Side-chain swaps in a minibinder against a bacterial SDR oxidoreductase

A site that combines nonpolar side chains, scattered charges and an open strand edge asks a binder to cover greasy surface while satisfying the polar groups it takes out of water. The target here is a bacterial NAD(P)-dependent oxidoreductase of the SDR family, possibly a single domain of it, and the binder has 75 residues. All structures and binding effects below are computed, and none is measured.

Target sequence: MAKVMITGIGGGFGRPTALALLEKGHAVAGSVRNRQGRNAGTVAELEAAGARIVELDITETASTEVGVAEANAALGGLDVLFNNAGIGSYGIQELMSPEDMARVFDVNVMGVQRVMRAALPHMRAQGAGTVLYTSSLIGRIATPFYGTYSASKWALEAIAECYRTELSGFGIERMLDLNA

Starting binder: SNIGVVIILDKKAGKVSAIVEDKDTGEITIFIVPVKPDDTDDDIMEKKAKALVLAMEEVRKYPGIQEVVVKFQDV

Structure prediction before any mutation:
């Protein structure tokens, strides 16, 4: 049995992953930006299935810190963080304003970084954890009309690689060992 | 560790595969979730999610904190 937090549980793979986890006897906490409105039906369904739902606006640091702490408390720990929250982007790149790009990046890159900064202290205190990031083949290929989205996923994958090295403890020791 | 996870939908072969690779040792573990010809898009999403959960459970066997990019591919 794992204690799993899913960001943006109302979108993407959030709902089906939550239900699959609950079916296998895992504990699930999920985040939504707002429990009211478009997410209300999904929130009610997932709570009835046994998930815990917290409010978390991934674009706001304070909201992210509170939401992650609430999920950790509700689960009694944090074994798995599933970085599912994100937004798509489609359009001719020349027509994407810097403001359009910033909006995509603030969710897909900075938002994940906010969640990671809030969650990793809990996993580090436990000495264990699994962090999952979703990507697609399109997200790593610079496909026409997906320039901004692809760029955000390339950025995320680069950051995840740094986290892999730094959090293993192995990366710091390897860097120190490279100098004879 | 350096763990790779790929979730592959192959409708012609009737399966969603979760492939978990330990890139340091080259060890590979494969999970298969059957896909029926009449599965809807929602059914397929559920099967991809089941494959993802199986991959997550496998990654959790590795010690420490594991950072894994899960890549989805339709063939």
């Amino acid at each position: 049995m794992a204690k799993v937090m899913i960001t943006g549980i109302g979108g993407g793979f959030g709902r089906p992953t939550a239900l699959a986890l609950l079916e296998k006897g895992h504990a699930v906490a999920g985040s939504v930006r707002n429990r009211q409105g478009r997410n209300a039906g999904t929130v009610a369904e997932l709570e009835a299935a046994g998930a815990r739902i917290v409010e978390l606006d991934i674009t706001e640091t304070a909201s992210t810190e509170v939401g992650v702490a609430e999920a950790n408390a509700a689960l009694g720990g944090l074994d798995v963080l599933f970085n599912n929250a994100g937004i798509g982007s489609y359009g001719i790149q020349e027509l994407m304003s810097p403001e359009d790009m910033a909006r995509v990046f603030d969710v897909n890159v900075m938002g994940v970084q906010r969640v990671m900064r809030a969650a990793l202290p809990h996993m580090r205190a436990q000495g264990a954890g699994t962090v999952l990031y979703t990507s697609s083949l399109i997200g790593r290929i610079a496909t026409p009309f997906y320039g901004t989205y692809s760029a955000s996923k390339w950025a995320l994958e680069a950051i995840a690689e740094c986290y892999r090295t730094e959090l293993s403890g192995f990366g710091i020791e390897r860097m120190l060992d490279l100098n004879a | 560790s350096n763990i790779g996870v790929v979730i592959i939908l192959d409708k012609k072969a009737g399966k969603v595969s979760a492939i978990v690779e330990d890139k340091d040792t080259g060890e590979i573990t494969i999970f298969i979730v059957p896909v029926k010809p009449d599965d809807t898009d929602d059914d397929i999403m559920e099967k991809k999610a089941k494959a993802l959960v199986l991959a997550m459970e496998e990654v959790r066997k590795y010690p420490g904190i594991q950072e894994v990019v899960v890549k989805f591919q339709d063939v």

In the starting model, the binder's helix lies across a target surface that includes F13, L21, H26 and F82. The binder's fourth strand pairs through its backbone with target G129, V131, Y133 and S135. Each mutant is made from, and compared with, the incumbent, meaning the best design so far.

Between the starting design and the M45I/Q66Y mutant, the better predicted binder is the starting design. In the helix, binder M45 rests against target F13, whereas isoleucine only grazes it, and binder K48 loses its own contact with that ring. Binder Y66 keeps the backbone hydrogen bonds to target G129 and V131, so the helix swap is the likelier cause.

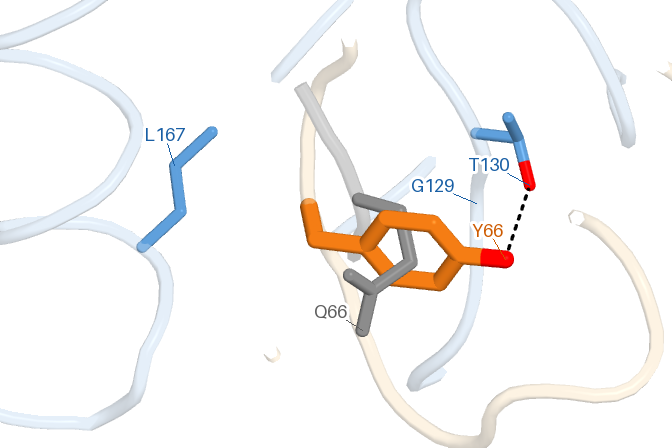
Q66Y near target G129, T130 and L167, with the old side chain gray, the new one orange and target residues blue. Dashes in these pictures mark polar contacts in a single prediction; the text follows the consensus of the predictions, so the two can differ.

The binder bearing P63G and E67I is predicted to outperform the incumbent and replaces it. Loop position 63 makes no lasting target contact in either form. In the fourth strand, isoleucine gives up glutamate's hydrogen bond to target Y133, keeps the packing against V131, Y133, Y163, R164 and L167, and adds A160. Removing a carboxylate from largely nonpolar surroundings plausibly explains the gain, although the glycine may contribute.

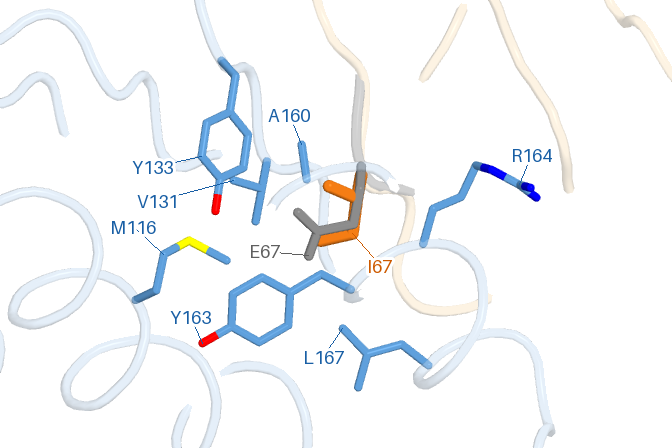
E67I among target V131, Y133, A160, Y163, R164 and L167.

The V6K/D43E mutant looks, by prediction, neither better nor worse than the incumbent. Binder positions 6, in the first strand, and 43, in the helix, have no persistent contact with the target before or after.

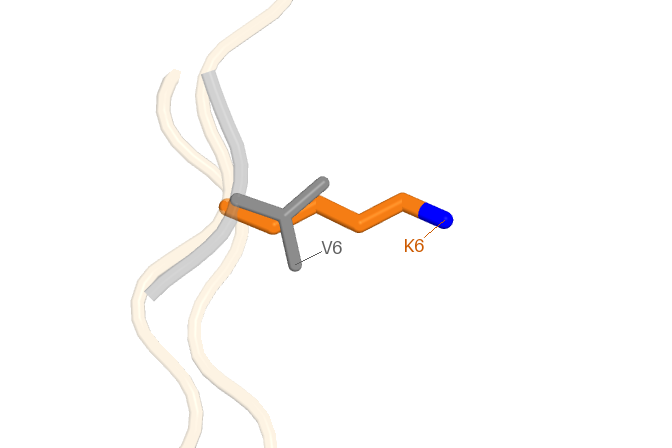
V6K, with no target residue near enough to draw.

For M45L with A49M, modelled binding is lower. Both helix residues touch more of the target, leucine adding P16 and methionine adding F13. However, binder K48 leaves target F13, and binder V53 and E57 stop packing against target K24. Extra bulk at position 49 may shift the helix.

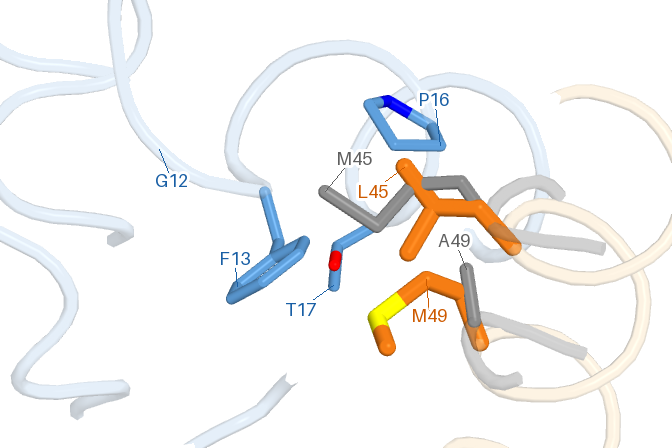
A49M and M45L beside target G12, F13, P16 and T17.

With E57K and G64L, the predicted interaction is severely undermined. In the helix, binder E57 forms a salt bridge with target K24 and a hydrogen bond to H26. Lysine keeps neither, as might be expected of a positive charge near another lysine. In the loop, binder L64 retains the backbone bond to target G129 and adds contact with A128, but losing glycine's flexibility could also be costly.

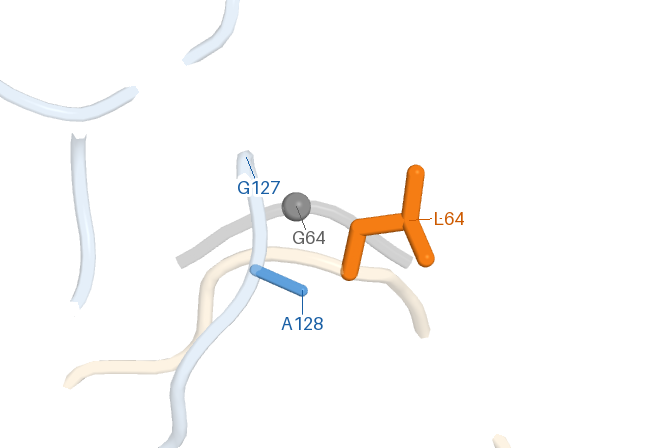
G64L next to target G127 and A128.

Predicted affinity for the S1A/K48M mutant stays about the same. The binder's first residue only brushes target R164 in either form. At helix position 48, methionine lies against target F13 as lysine does, suggesting that this contact uses the hydrocarbon chain and needs no charge.

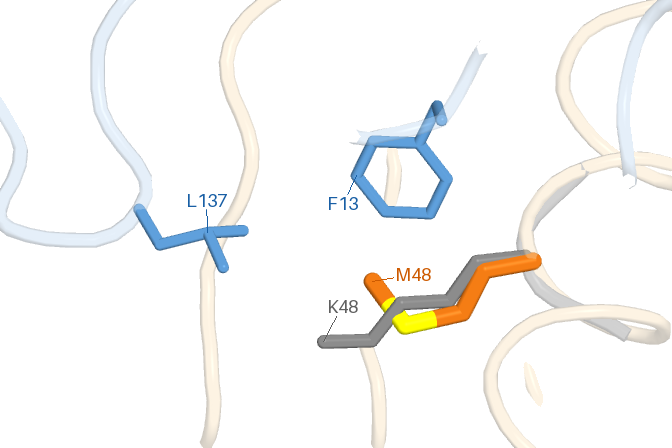
K48M with target F13 and L137.

Of the incumbent and the M45I/I67D mutant, the incumbent is expected to bind better. Aspartate restores a hydrogen bond to target Y133 but gives up V131, A160 and L167, consistent with this pocket preferring nonpolar bulk. Binder I45 contacts target F13 and P16, yet binder K48 again loses F13, so either swap may carry some of the cost.

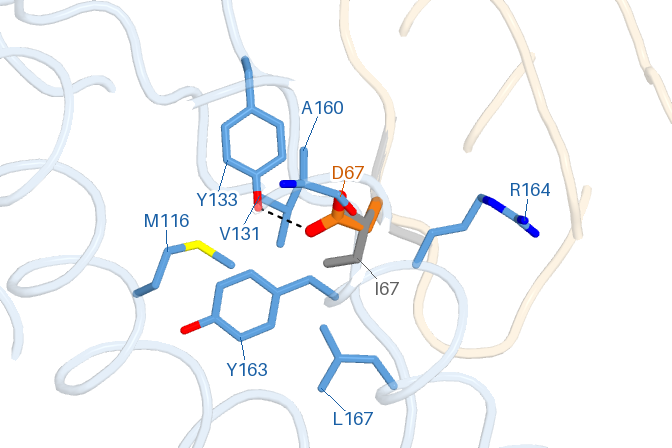
I67D among target V131, Y133, A160, Y163, R164 and L167.

The binder bearing E57I and G64D is predicted to fall far short of the incumbent. Isoleucine still touches target H26 but can neither hydrogen-bond to it nor pair with target K24. Binder D64 keeps the backbone bond to target G129. The lost polar contacts are a plausible cause, though the loop glycine is again replaced alongside them.

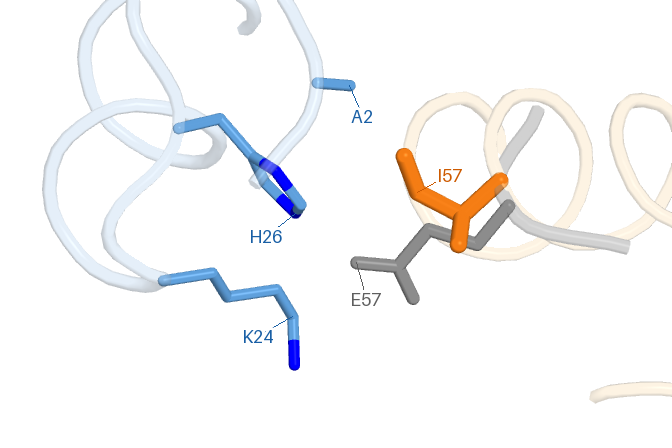
E57I near target A2, K24 and H26.

The E27K/I30T mutant looks like a better binder in the calculations and becomes the incumbent, retaining P63G and E67I. Both new swaps lie in the binder's third strand, and neither position engages the target before or after. The contacts do not explain this gain.

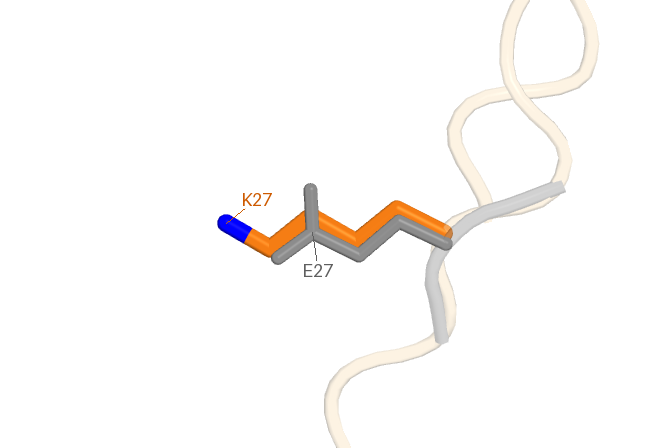
E27K, with no target residue within drawing range.

For E57H with I65M, computed binding is lower. Histidine keeps a hydrogen bond to target H26 but loses the salt bridge to K24. At the start of the fourth strand, binder M65 adds target G129 and L167 to isoleucine's contacts with M123 and A128. Since that packing broadens, the missing charge pair is the more evident suspect.

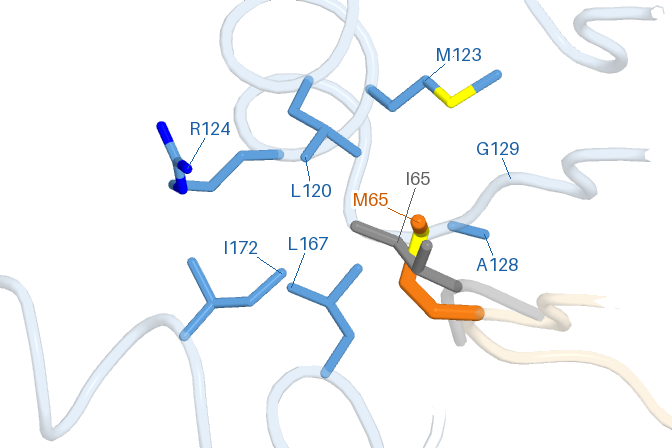
I65M among target L120, M123, R124, A128, G129 and L167.

With L52G and V68A, the modelled interaction is weakened. Binder L52 sits against target F82, which glycine scarcely reaches, and glycine also tends to destabilize helices. Binder A68 preserves the backbone bonds to target V131 and Y133, although its smaller side chain may leave the strand less well supported.

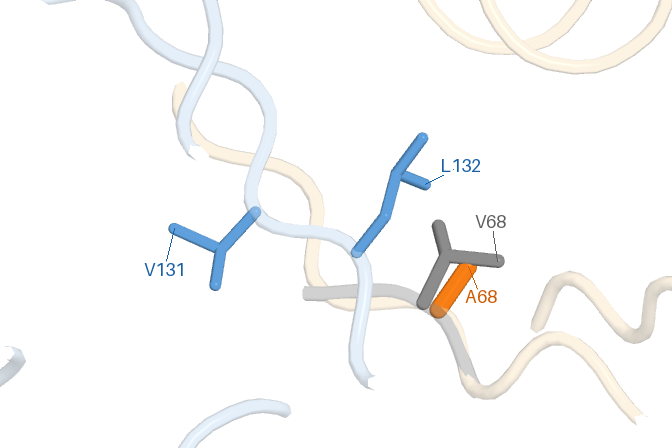
V68A beside target V131 and L132.

Predicted affinity for the K11N/E46Q mutant is essentially unchanged. Binder loop position 11 stays clear of the target, while helix position 46 skims target P16 and, as glutamine, R15 too. Binder V53 and E57 lose packing against target K24 without evident cost.

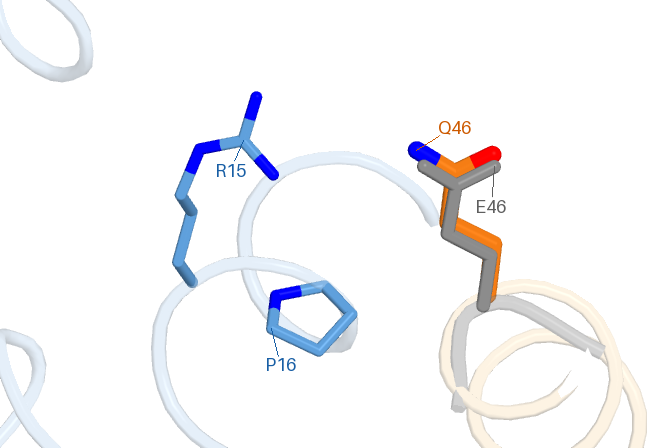
E46Q near target R15 and P16.

The A49G/R60F mutant looks like a worse binder than the incumbent in the model. Glycine loosens the hold that binder A49 has on target P16 and T17. Further along the helix, phenylalanine stays against target A2 and D79 but loses arginine's contact with V80 and its salt bridge to D79. Either swap could be responsible.

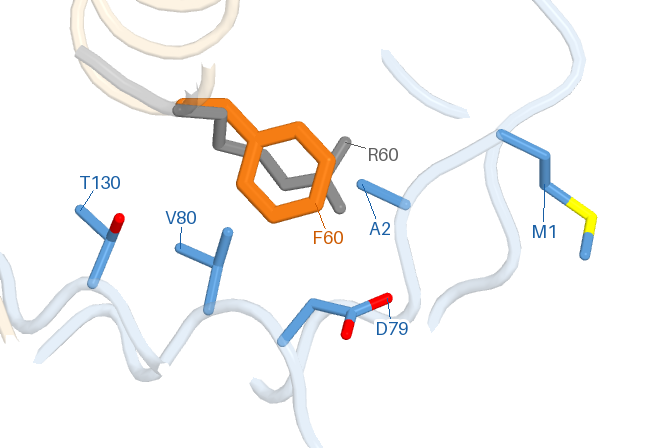
R60F with target M1, A2, D79, V80 and T130.

For I65L with V68K, expected binding is lower. Leucine keeps target M123 and trades A128 for G129 and L167. Binder K68 maintains the strand pairing but brings a charged side chain against target L132, a mismatch that may account for the decline.

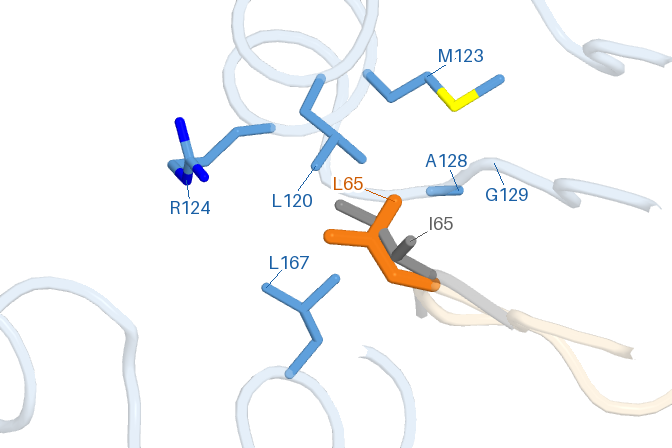
I65L among target L120, M123, R124, A128, G129 and L167.

With A13K and K71Y, the predicted interaction is largely undisturbed. Binder loop position 13 remains outside the interface. In the fourth strand, tyrosine replaces lysine's salt bridge to target E157 with hydrogen bonds to R140 and E157, and also leans on S135. The exchange appears roughly even.

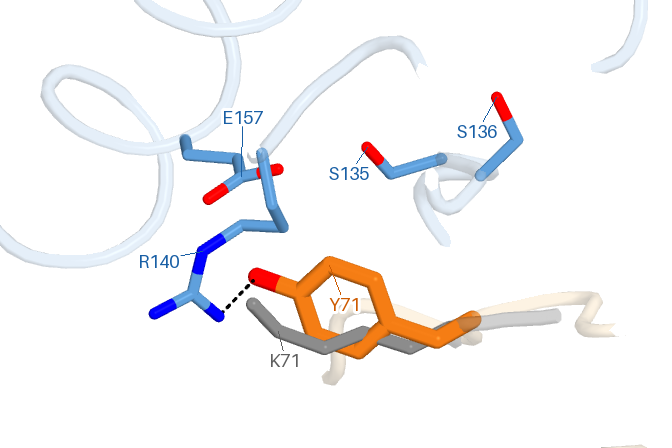
K71Y with target S135, S136, R140 and E157.

Predicted affinity for the E46R/R60Q mutant holds about level. Binder position 46 still only grazes target P16. Binder Q60 gives up the salt bridge but stays against target V80 and hydrogen-bonds to T130 and the D79 backbone. A neutral polar side chain can apparently stand in for arginine here.

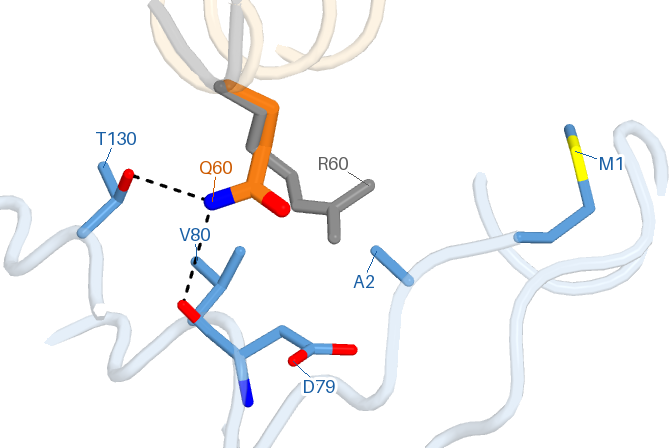
R60Q with target M1, A2, D79, V80 and T130.

Between the incumbent and the K50R/K71N mutant, neither is clearly the better predicted binder. Helix position 50 stays at the fringe of target A20 and E23. Binder N71 loses the salt bridge to target E157 and makes only glancing contacts, which suggests that this charge pair contributes little.

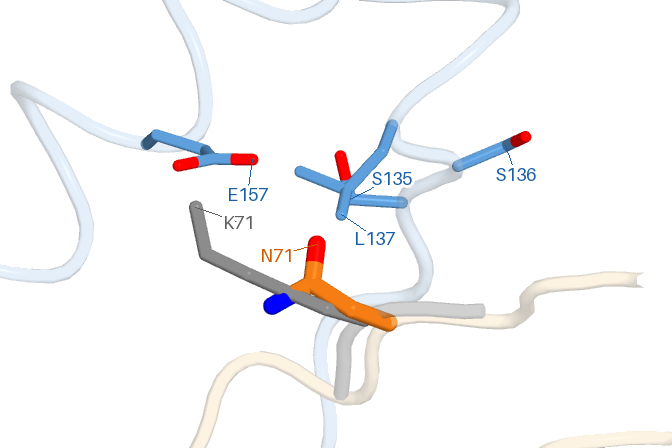
K71N near target S135, S136, L137 and E157.

The best design overall carries E27K, I30T, P63G and E67I. It is predicted to bind far better than the starting design, and its interface is modelled with confidence.

Final binder: SNIGVVIILDKKAGKVSAIVEDKDTGKITTFIVPVKPDDTDDDIMEKKAKALVLAMEEVRKYGGIQIVVVKFQDV

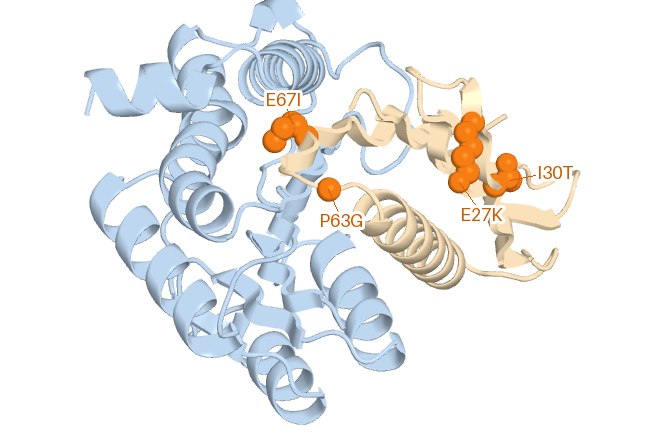
The final complex, with the target pale blue, the binder pale orange and side chains that differ from the start as orange spheres.

Because every swap has a partner, preferences at single positions remain inferences. The predictions favor a binder whose positions 64, 66, 68 and 70 pair by backbone with the target's strand edge, with a nonpolar side chain such as isoleucine at 67 in the pocket around target Y133 and Y163. On the binder's helix they favor methionine at 45 against target F13, alanine at 49 against P16 and T17, leucine at 52 against F82, and glutamate at 57 beside K24 and H26. Binder V53, M56 and F72 add nonpolar packing but are untested.

Binder position 60 accepts arginine or glutamine, 48 accepts lysine or methionine, and 46 and 71 tolerate varied chemistry. The predictions argue against an acid at 67, lysine or alanine at 68, glycine at 49 or 52, and replacing I65. The largest predicted losses come from replacing binder E57 and G64 together.